# Design review: a nanobody against a Pseudomonas DUF3630 family protein

Target, a DUF3630 family protein from Pseudomonas: MIPLTFTGGTVTHDDLSLLQDMAVAKQTDLLKEDMLQVEFAGGFLLDVGWYPEFDPAGDFRINVIKNYDWDRPVVVLTAHETAELIEKLDIAQNAIKGELRNSSQGTSAV

Starting nanobody (VHH): QVQLVETGGGLVQPGGSLRLSCTASGFRGIIRYMTWYRQAPGKQRELVAVINSVRGTTNYTDSVRGRFTISRDNTKNMVYLQMNSLKPEDTAVYYCNVKKSESWGQGTQVTVSS

Predicted starting complex, target first:
Amino acid sequence: MIPLTFTGGTVTHDDLSLLQDMAVAKQTDLLKEDMLQVEFAGGFLLDVGWYPEFDPAGDFRINVIKNYDWDRPVVVLTAHETAELIEKLDIAQNAIKGELRNSSQGTSAV
Amino acid sequence: QVQLVETGGGLVQPGGSLRLSCTASGFRGIIRYMTWYRQAPGKQRELVAVINSVRGTTNYTDSVRGRFTISRDNTKNMVYLQMNSLKPEDTAVYYCNVKKSESWGQGTQVTVSS
Repeated sequence: MIPLTFTGGTVTHDDLSLLQDMAVAKQTDLLKEDMLQVEFAGGFLLDVGWYPEFDPAGDFRINVIKNYDWDRPVVVLTAHETAELIEKLDIAQNAIKGELRNSSQGTSAV
Repeated sequence: QVQLVETGGGLVQPGGSLRLSCTASGFRGIIRYMTWYRQAPGKQRELVAVINSVRGTTNYTDSVRGRFTISRDNTKNMVYLQMNSLKPEDTAVYYCNVKKSESWGQGTQVTVSS
């Protein structure tokens, strides 16, 4: 099982932790479009899926979504293997932390 | 590939009500987020409402909160948007979408006019 930590997030869906530490081509039946969803403050959602589903030639797509607007992601990253995915998840989480700091500094007019 | 069909639009007077329906097909597995968007002439498409179909939680853009209700039939892949207290500024083409789809349906026209 791949160890995952999401400080400040609430995991609302996790099929990603079912992946074994092996090549993605050896576990394609686990490669789904809805693999991880983690909700953060500020209306941010960290979302991971594999596209196209079950296709070893696909990629993980890591999205940061604000206010559930899938038409306009805040961040989009890709990864092919699990080691790269773990690295990109850290990048995505740091991006969310940066958005939260910027929001609390600059947006309250009241 | 995902197919999205919106229905239920029409012409109503201000203060009226409409109920939009969306059918999603051509996908595998569970659709966890279902959304309604709208696009008025000359404007960008904007999010209106979202439902997490598993948890049942919902969210709305501020301009429709308290007037619109998104819901889902858990036994069907259908999502609804109940629109009450309609205003002229709600006039738009309404689209449903799901996380799995990068394509859009034709939408359904809502026109609120006295």

The site was a mostly acidic patch of strands and loops. Target strands contributed His13, Gln37, Glu39, Leu45, Asp47 and Arg61, while loops supplied Glu33, Asp34, Glu53, Phe54 and the stretch from Tyr68 to Arg72. The binder met it with all three CDRs and part of its framework. Numbering is sequential along each chain, not by an antibody scheme.

All structures and binding effects here were computed, not measured, and may be mistaken. Each mutant was built on the working design, the best so far, and compared with it.

## Arginine 32 to asparagine

The binder's Arg32, in CDR1, hydrogen-bonded to target His13 and rested against it and Asp34. The asparagine mutant was a weaker predicted hit than the working design. It had no reliable pose, but the shorter side chain may have covered those residues poorly.

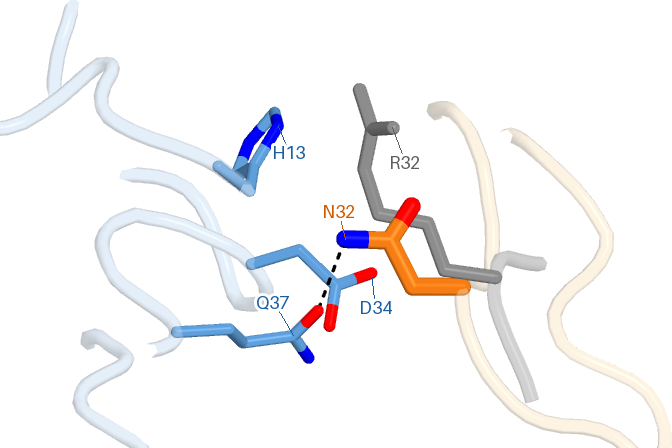
Arginine 32 to asparagine near target His13, Asp34 and Gln37, with the old side chain gray, the new one orange and target residues blue. Each close-up shows one of several predicted models, with close polar atoms joined by dashes; only those that persist from model to model count as bonds in the text.

## Arginine 32 to tyrosine, tyrosine 33 to lysine, asparagine 59 to phenylalanine

Next to Arg32, the binder's Tyr33 lay against target Gln37, Leu45, Tyr68 and Trp70 and hydrogen-bonded to Glu39. Asn59, in CDR2, touched target Tyr68. With these mutations, the binder was expected to bind far less tightly. Its placement was uncertain, and no single change could be blamed.

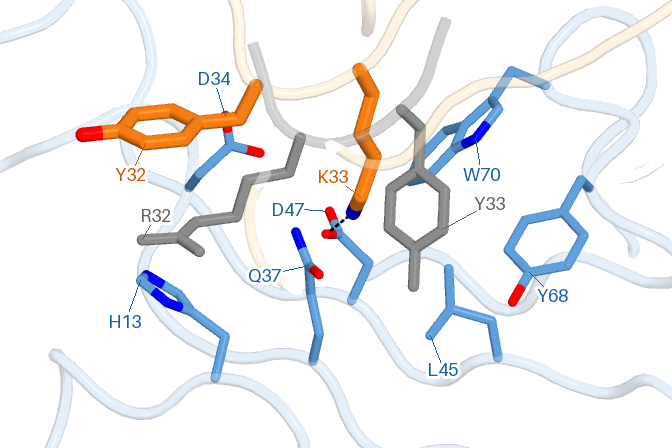
Tyrosine 33 to lysine and arginine 32 to tyrosine, with target His13, Asp34, Tyr68 and Trp70.

## Arginine 28 to lysine, arginine 32 to tyrosine, valine 50 to isoleucine

The binder's Arg28 leaned on target Phe54, Arg32 on His13 and Asp34, and Val50 on Tyr68. Together, the mutations likely disfavored complex formation strongly. No dependable pose emerged. Tyr32, shared with the previous mutant, was a suspect but was never tested alone.

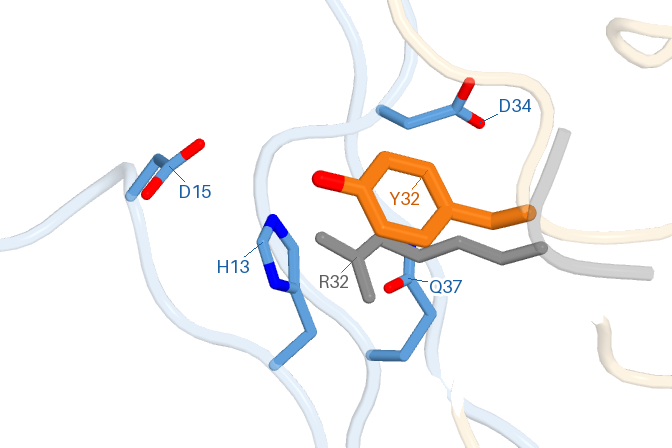
Arginine 32 to tyrosine, with target His13, Asp15, Asp34 and Gln37.

## Tyrosine 33 to aspartate

Only the binder's ring against target Leu45, Tyr68 and Trp70 was replaced. This mutant was a much weaker predicted hit, with no settled pose. Aspartate probably left that nonpolar surface uncovered while putting a negative charge near target Glu39.

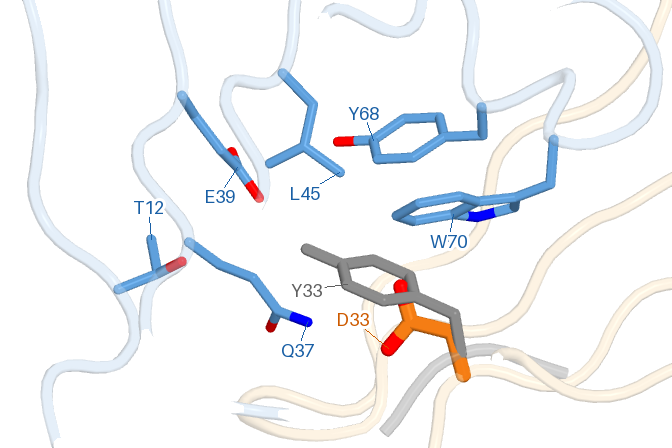
Tyrosine 33 to aspartate, laid onto the earlier pose, with target Glu39, Leu45, Tyr68 and Trp70.

## Tyrosine 33 to phenylalanine, valine 50 to leucine, arginine 55 to phenylalanine

The binder's Tyr33 and Val50 both touched target Tyr68, while Arg55 in CDR2 only grazed Thr12. With all three changed, binding was expected to be much weaker, and the pose was unresolved. Phenylalanine lacks the hydroxyl for bonding to target Glu39, although either CDR2 mutation could also have been responsible.

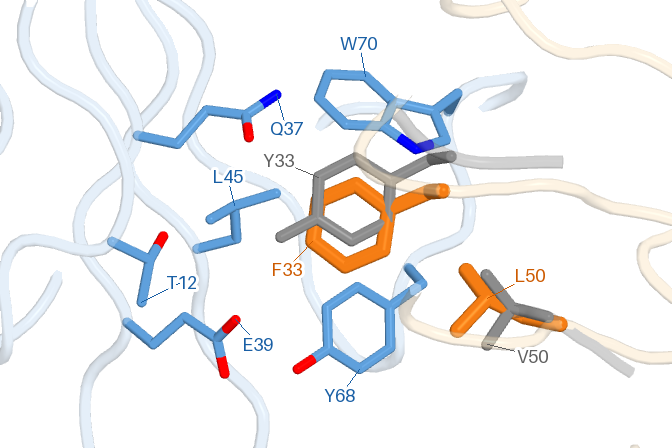
Tyrosine 33 to phenylalanine and valine 50 to leucine, with target Glu39, Leu45, Tyr68 and Trp70.

## Glutamate 102 to glutamine

The binder's Glu102, in CDR3, formed a salt bridge with target Arg61. Neutralizing it likely left complex formation about unchanged. Gln102 made no lasting contact, while binder Arg32 gained a salt bridge to target Asp34. The original bridge was either worth little or offset by the new one.

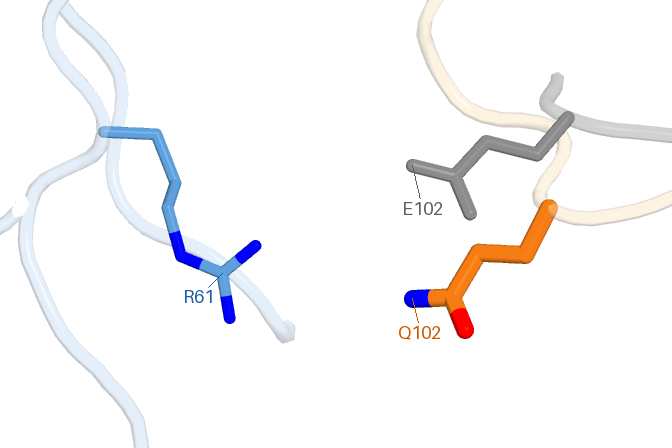
Glutamate 102 to glutamine, with target Arg61.

## Isoleucine 30 to tyrosine, arginine 32 to leucine, lysine 99 to arginine

The binder's Ile30 brushed target Asp34, which Arg32 also touched. Lys99, in CDR3, formed salt bridges with target Asp34 and Asp47, bonded to the Glu33 backbone and lay against Trp70. The mutant was predicted to be a comparable hit and was not kept.

Tyr30 now hydrogen-bonded to target His13. Leu32 packed against target His13, Asp34 and Gln37, with a backbone bond to Asp34, and Arg99 retained both salt bridges. Position 32 apparently could do without charge when its packing survived and a neighbor supplied the hydrogen bond.

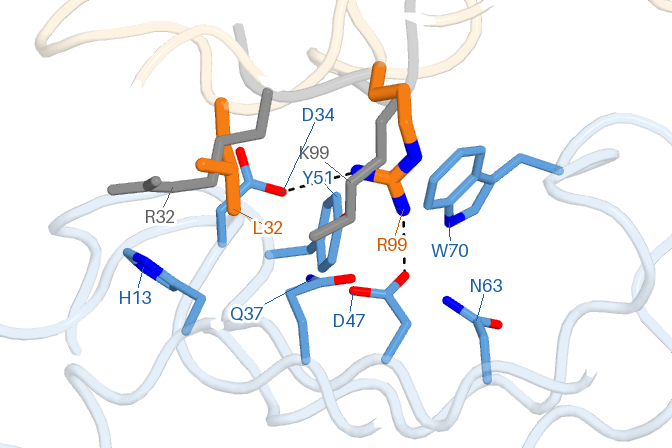
Lysine 99 to arginine and arginine 32 to leucine, with target His13, Asp34, Asp47 and Trp70.

## Tyrosine 33 to isoleucine

The binder's Tyr33 both covered nonpolar target residues and bonded to Glu39. With isoleucine there, the binder was expected to bind far less tightly and could not be placed reliably. Hydrophobicity alone seemed insufficient without tyrosine's flat ring and hydroxyl.

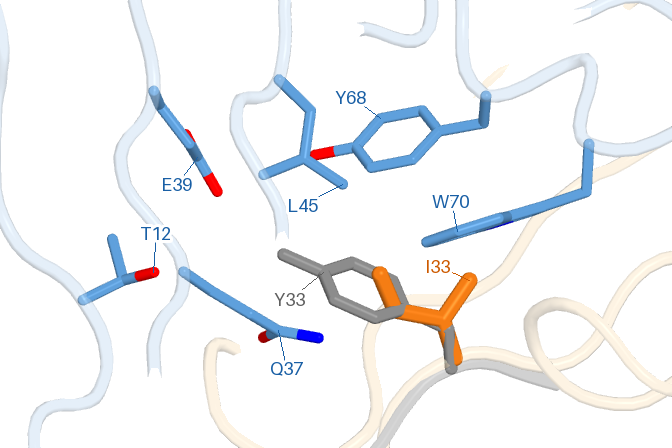
Tyrosine 33 to isoleucine, with target Glu39, Leu45, Tyr68 and Trp70.

## Isoleucine 30 to asparagine, asparagine 59 to tryptophan, lysine 100 to tyrosine

The binder's Ile30 skimmed target Asp34, Asn59 touched Tyr68, and Lys100 in CDR3 formed salt bridges with Glu33 and Glu53. These mutations likely disfavored complex formation.

Asn30 made no stable contact, and Trp59 stayed on target Tyr68. Tyr100 bonded to target Asp47 and Asn63 and lay against Tyr51 and Trp70. Binder Arg32 gained a salt bridge to target Asp34, but Arg28 left Phe54. The new contacts apparently did not repay the losses.

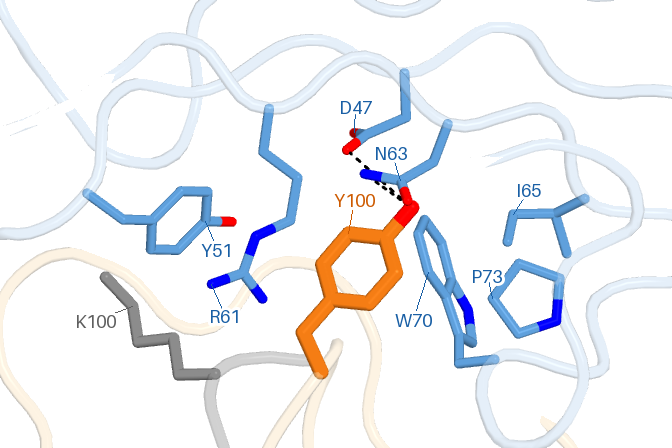
Lysine 100 to tyrosine, with the old binder laid onto the new pose near target Asp47, Tyr51, Asn63 and Trp70.

## Isoleucine 30 to lysine, tyrosine 33 to histidine, lysine 99 to leucine

The binder's Ile30 was peripheral, whereas Tyr33 and Lys99 both touched target Trp70. This mutant was a far weaker predicted hit, without a trustworthy pose. A smaller ring at 33 and the loss of charge facing target Asp34 and Asp47 were both plausible causes.

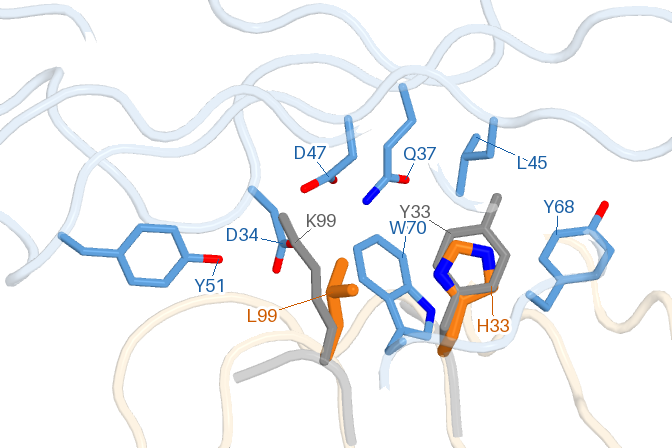
Lysine 99 to leucine and tyrosine 33 to histidine, laid onto the earlier pose, with target Asp34, Asp47, Tyr68 and Trp70.

## Arginine 28 to proline, arginine 55 to histidine, asparagine 59 to tryptophan

These binder residues touched target Phe54, Thr12 (faintly) and Tyr68, respectively. With the three mutations, the binder was expected to bind less tightly. No clear pose explained why, though two positive charges had been removed opposite an acidic site.

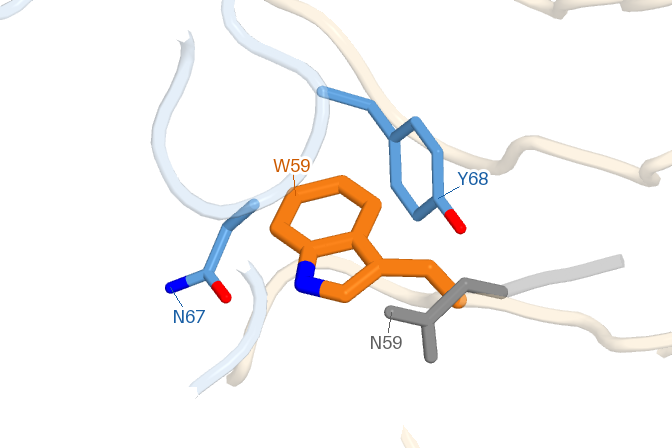
Asparagine 59 to tryptophan, with target Asn67 and Tyr68.

## Arginine 28 to serine, tyrosine 33 to glutamate, lysine 100 to methionine

The binder's Arg28 met target Phe54, Tyr33 bonded to Glu39, and Lys100 paired with Glu33 and Glu53. The combination likely disfavored complex formation heavily and gave no firm pose. Losing the ring may have sufficed, and the added negative charge probably suited this surface poorly.

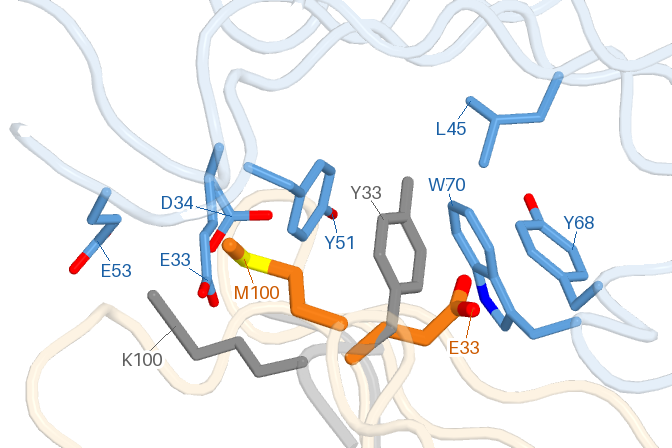
Tyrosine 33 to glutamate and lysine 100 to methionine, laid onto the earlier pose, with target Glu33, Glu53, Tyr68 and Trp70.

## Asparagine 59 to isoleucine

The binder's Asn59 rested against target Tyr68. The isoleucine mutant was a weaker predicted hit, and its pose was doubtful. Along with the phenylalanine and tryptophan combinations, this suggested that the position preferred a small polar residue.

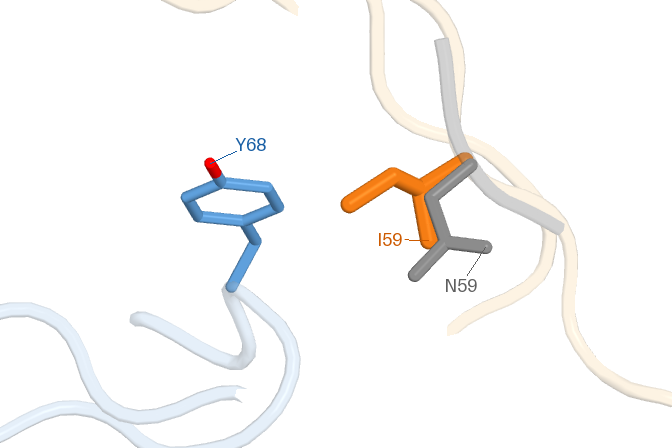
Asparagine 59 to isoleucine, with target Tyr68.

## Tyrosine 33 to valine, threonine 35 to tyrosine, lysine 99 to methionine

The binder's Tyr33 and Lys99 sat against target Trp70, and Thr35 in CDR1 lightly touched Tyr68 and Trp70. With these changes, binding was expected to be far weaker. No convincing pose formed, so a ring at 35 apparently could not make up for the lost ring and charge.

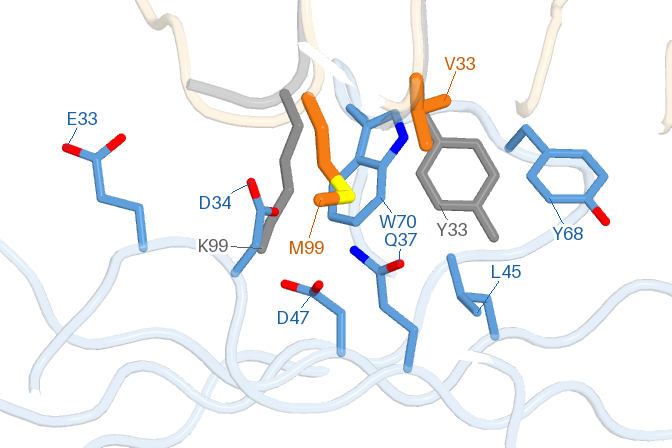
Lysine 99 to methionine and tyrosine 33 to valine, laid onto the earlier pose, with target Asp34, Asp47, Tyr68 and Trp70.

## Glycine 29 to serine

The binder's Gly29, in CDR1, had no consistent target contact. Serine likely favored complex formation, and this mutant became the working design. Ser29 hydrogen-bonded to target Glu53, and binder framework Leu47 gained contact with target Asp69. A small hydroxyl probably suited the nearby carboxylate, and replacing glycine may have steadied the loop.

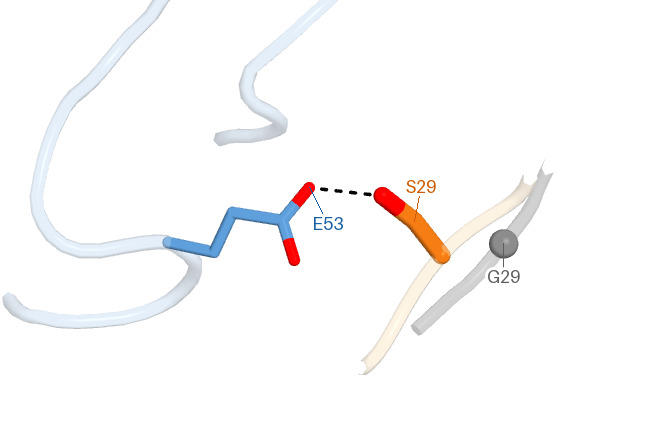
Glycine 29 to serine, with target Glu53.

## Serine 29 to histidine, isoleucine 30 to arginine, arginine 55 to leucine

The binder's Ser29 bonded to target Glu53, while Ile30 and Arg55 only brushed Asp34 and Thr12. This mutant was a weaker predicted hit. His29 kept the bond and also touched target Glu33, Arg30 stayed marginal, and Leu55 packed against target Thr12. These contacts did not explain the decline.

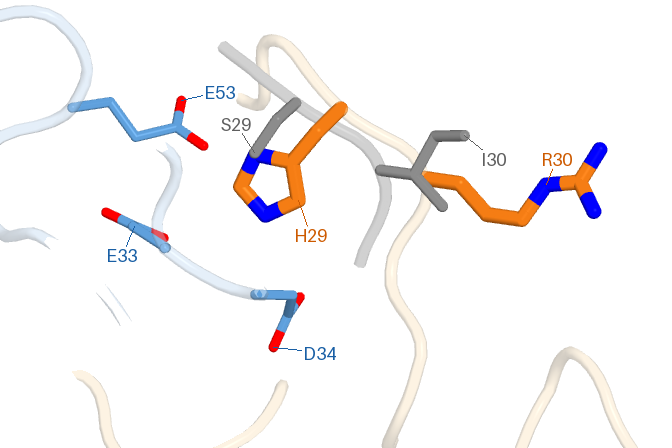
Serine 29 to histidine and isoleucine 30 to arginine, with target Glu33, Asp34 and Glu53.

## Lysine 100 to asparagine

In the working design, Lys100 now lay against target Trp70 without its earlier salt bridges. With asparagine, the binder was expected to bind about as tightly, and the mutation was not adopted. Asn100 touched and hydrogen-bonded to target Tyr51, suggesting that charge was dispensable here.

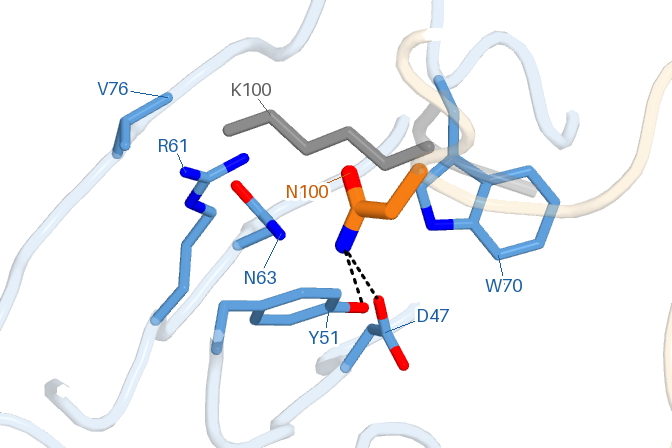
Lysine 100 to asparagine, with target Tyr51, Asn63 and Trp70.

## Phenylalanine 27 to leucine, lysine 100 to asparagine, serine 101 to histidine

Neither Phe27 in CDR1 nor Ser101 in CDR3 held a target contact, while Lys100 touched target Trp70. Together, the mutations likely favored complex formation, and all three entered the working design.

Asn100 lay against target Trp70, and Leu27 and His101 made no steady contacts. Binder Arg32 traded a hydrogen bond to target Gln37 for a backbone bond to Asp34. Since Asn100 alone had been neutral, the gain probably involved the other mutations, perhaps through loop shape.

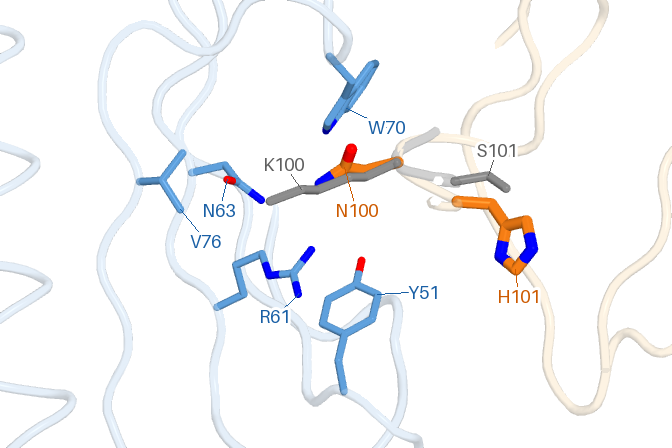
Lysine 100 to asparagine and serine 101 to histidine, with target Tyr51, Arg61 and Trp70.

## Isoleucine 30 to proline

The binder's Ile30 still only grazed target Asp34. The proline mutant was a weaker predicted hit and was dropped. Pro30 grazed the same residue, but binder Arg55 lost a salt bridge it had by then formed with target Glu39. Proline's constrained backbone may have shifted the neighboring loops.

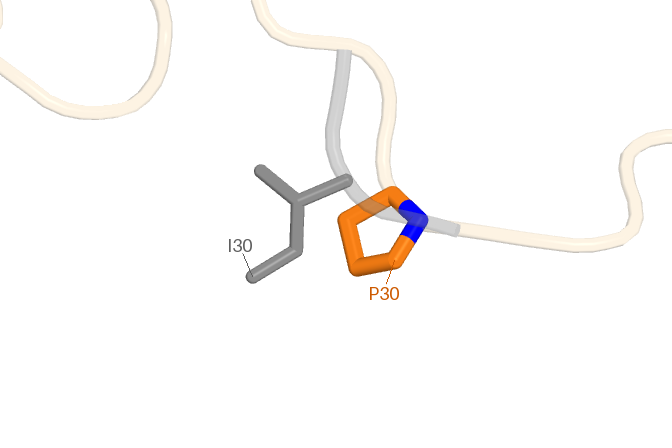
Isoleucine 30 to proline, with no target residue close enough to be drawn.

## The resulting design

Best design overall: QVQLVETGGGLVQPGGSLRLSCTASGLRSIIRYMTWYRQAPGKQRELVAVINSVRGTTNYTDSVRGRFTISRDNTKNMVYLQMNSLKPEDTAVYYCNVKNHESWGQGTQVTVSS

It carried phenylalanine 27 to leucine, glycine 29 to serine, lysine 100 to asparagine and serine 101 to histidine. It was predicted to bind far better than the start, with moderate confidence in the interface. Its CDR2 also lay against target Val110.

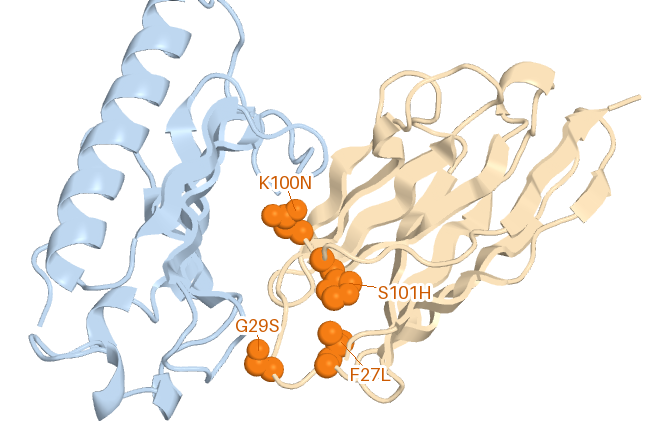
The final complex, with the target pale blue, the binder pale orange and side chains that differ from the start as orange spheres.

## What the target wants from a binder

The predictions favored tyrosine at binder position 33, covering target Leu45, Tyr68 and Trp70 and bonding to Glu39. Every mutant lacking it fared far worse, although only aspartate and isoleucine were tested alone. They also favored a positive residue at 99 facing target Asp34 and Asp47, a side chain at 32 able to pack against His13 and Asp34, and serine at 29 for Glu53. Framework Tyr37, Arg45 and Trp104 held the target's Asp69 to Arg72 loop but were never varied.

Binder positions 100 and 102 tolerated neutral amides. The predictions argued against asparagine at 32, proline at 30 and larger hydrophobic residues at 59. Uncharged residues at 99 also looked unpromising, though they appeared only alongside the loss of Tyr33.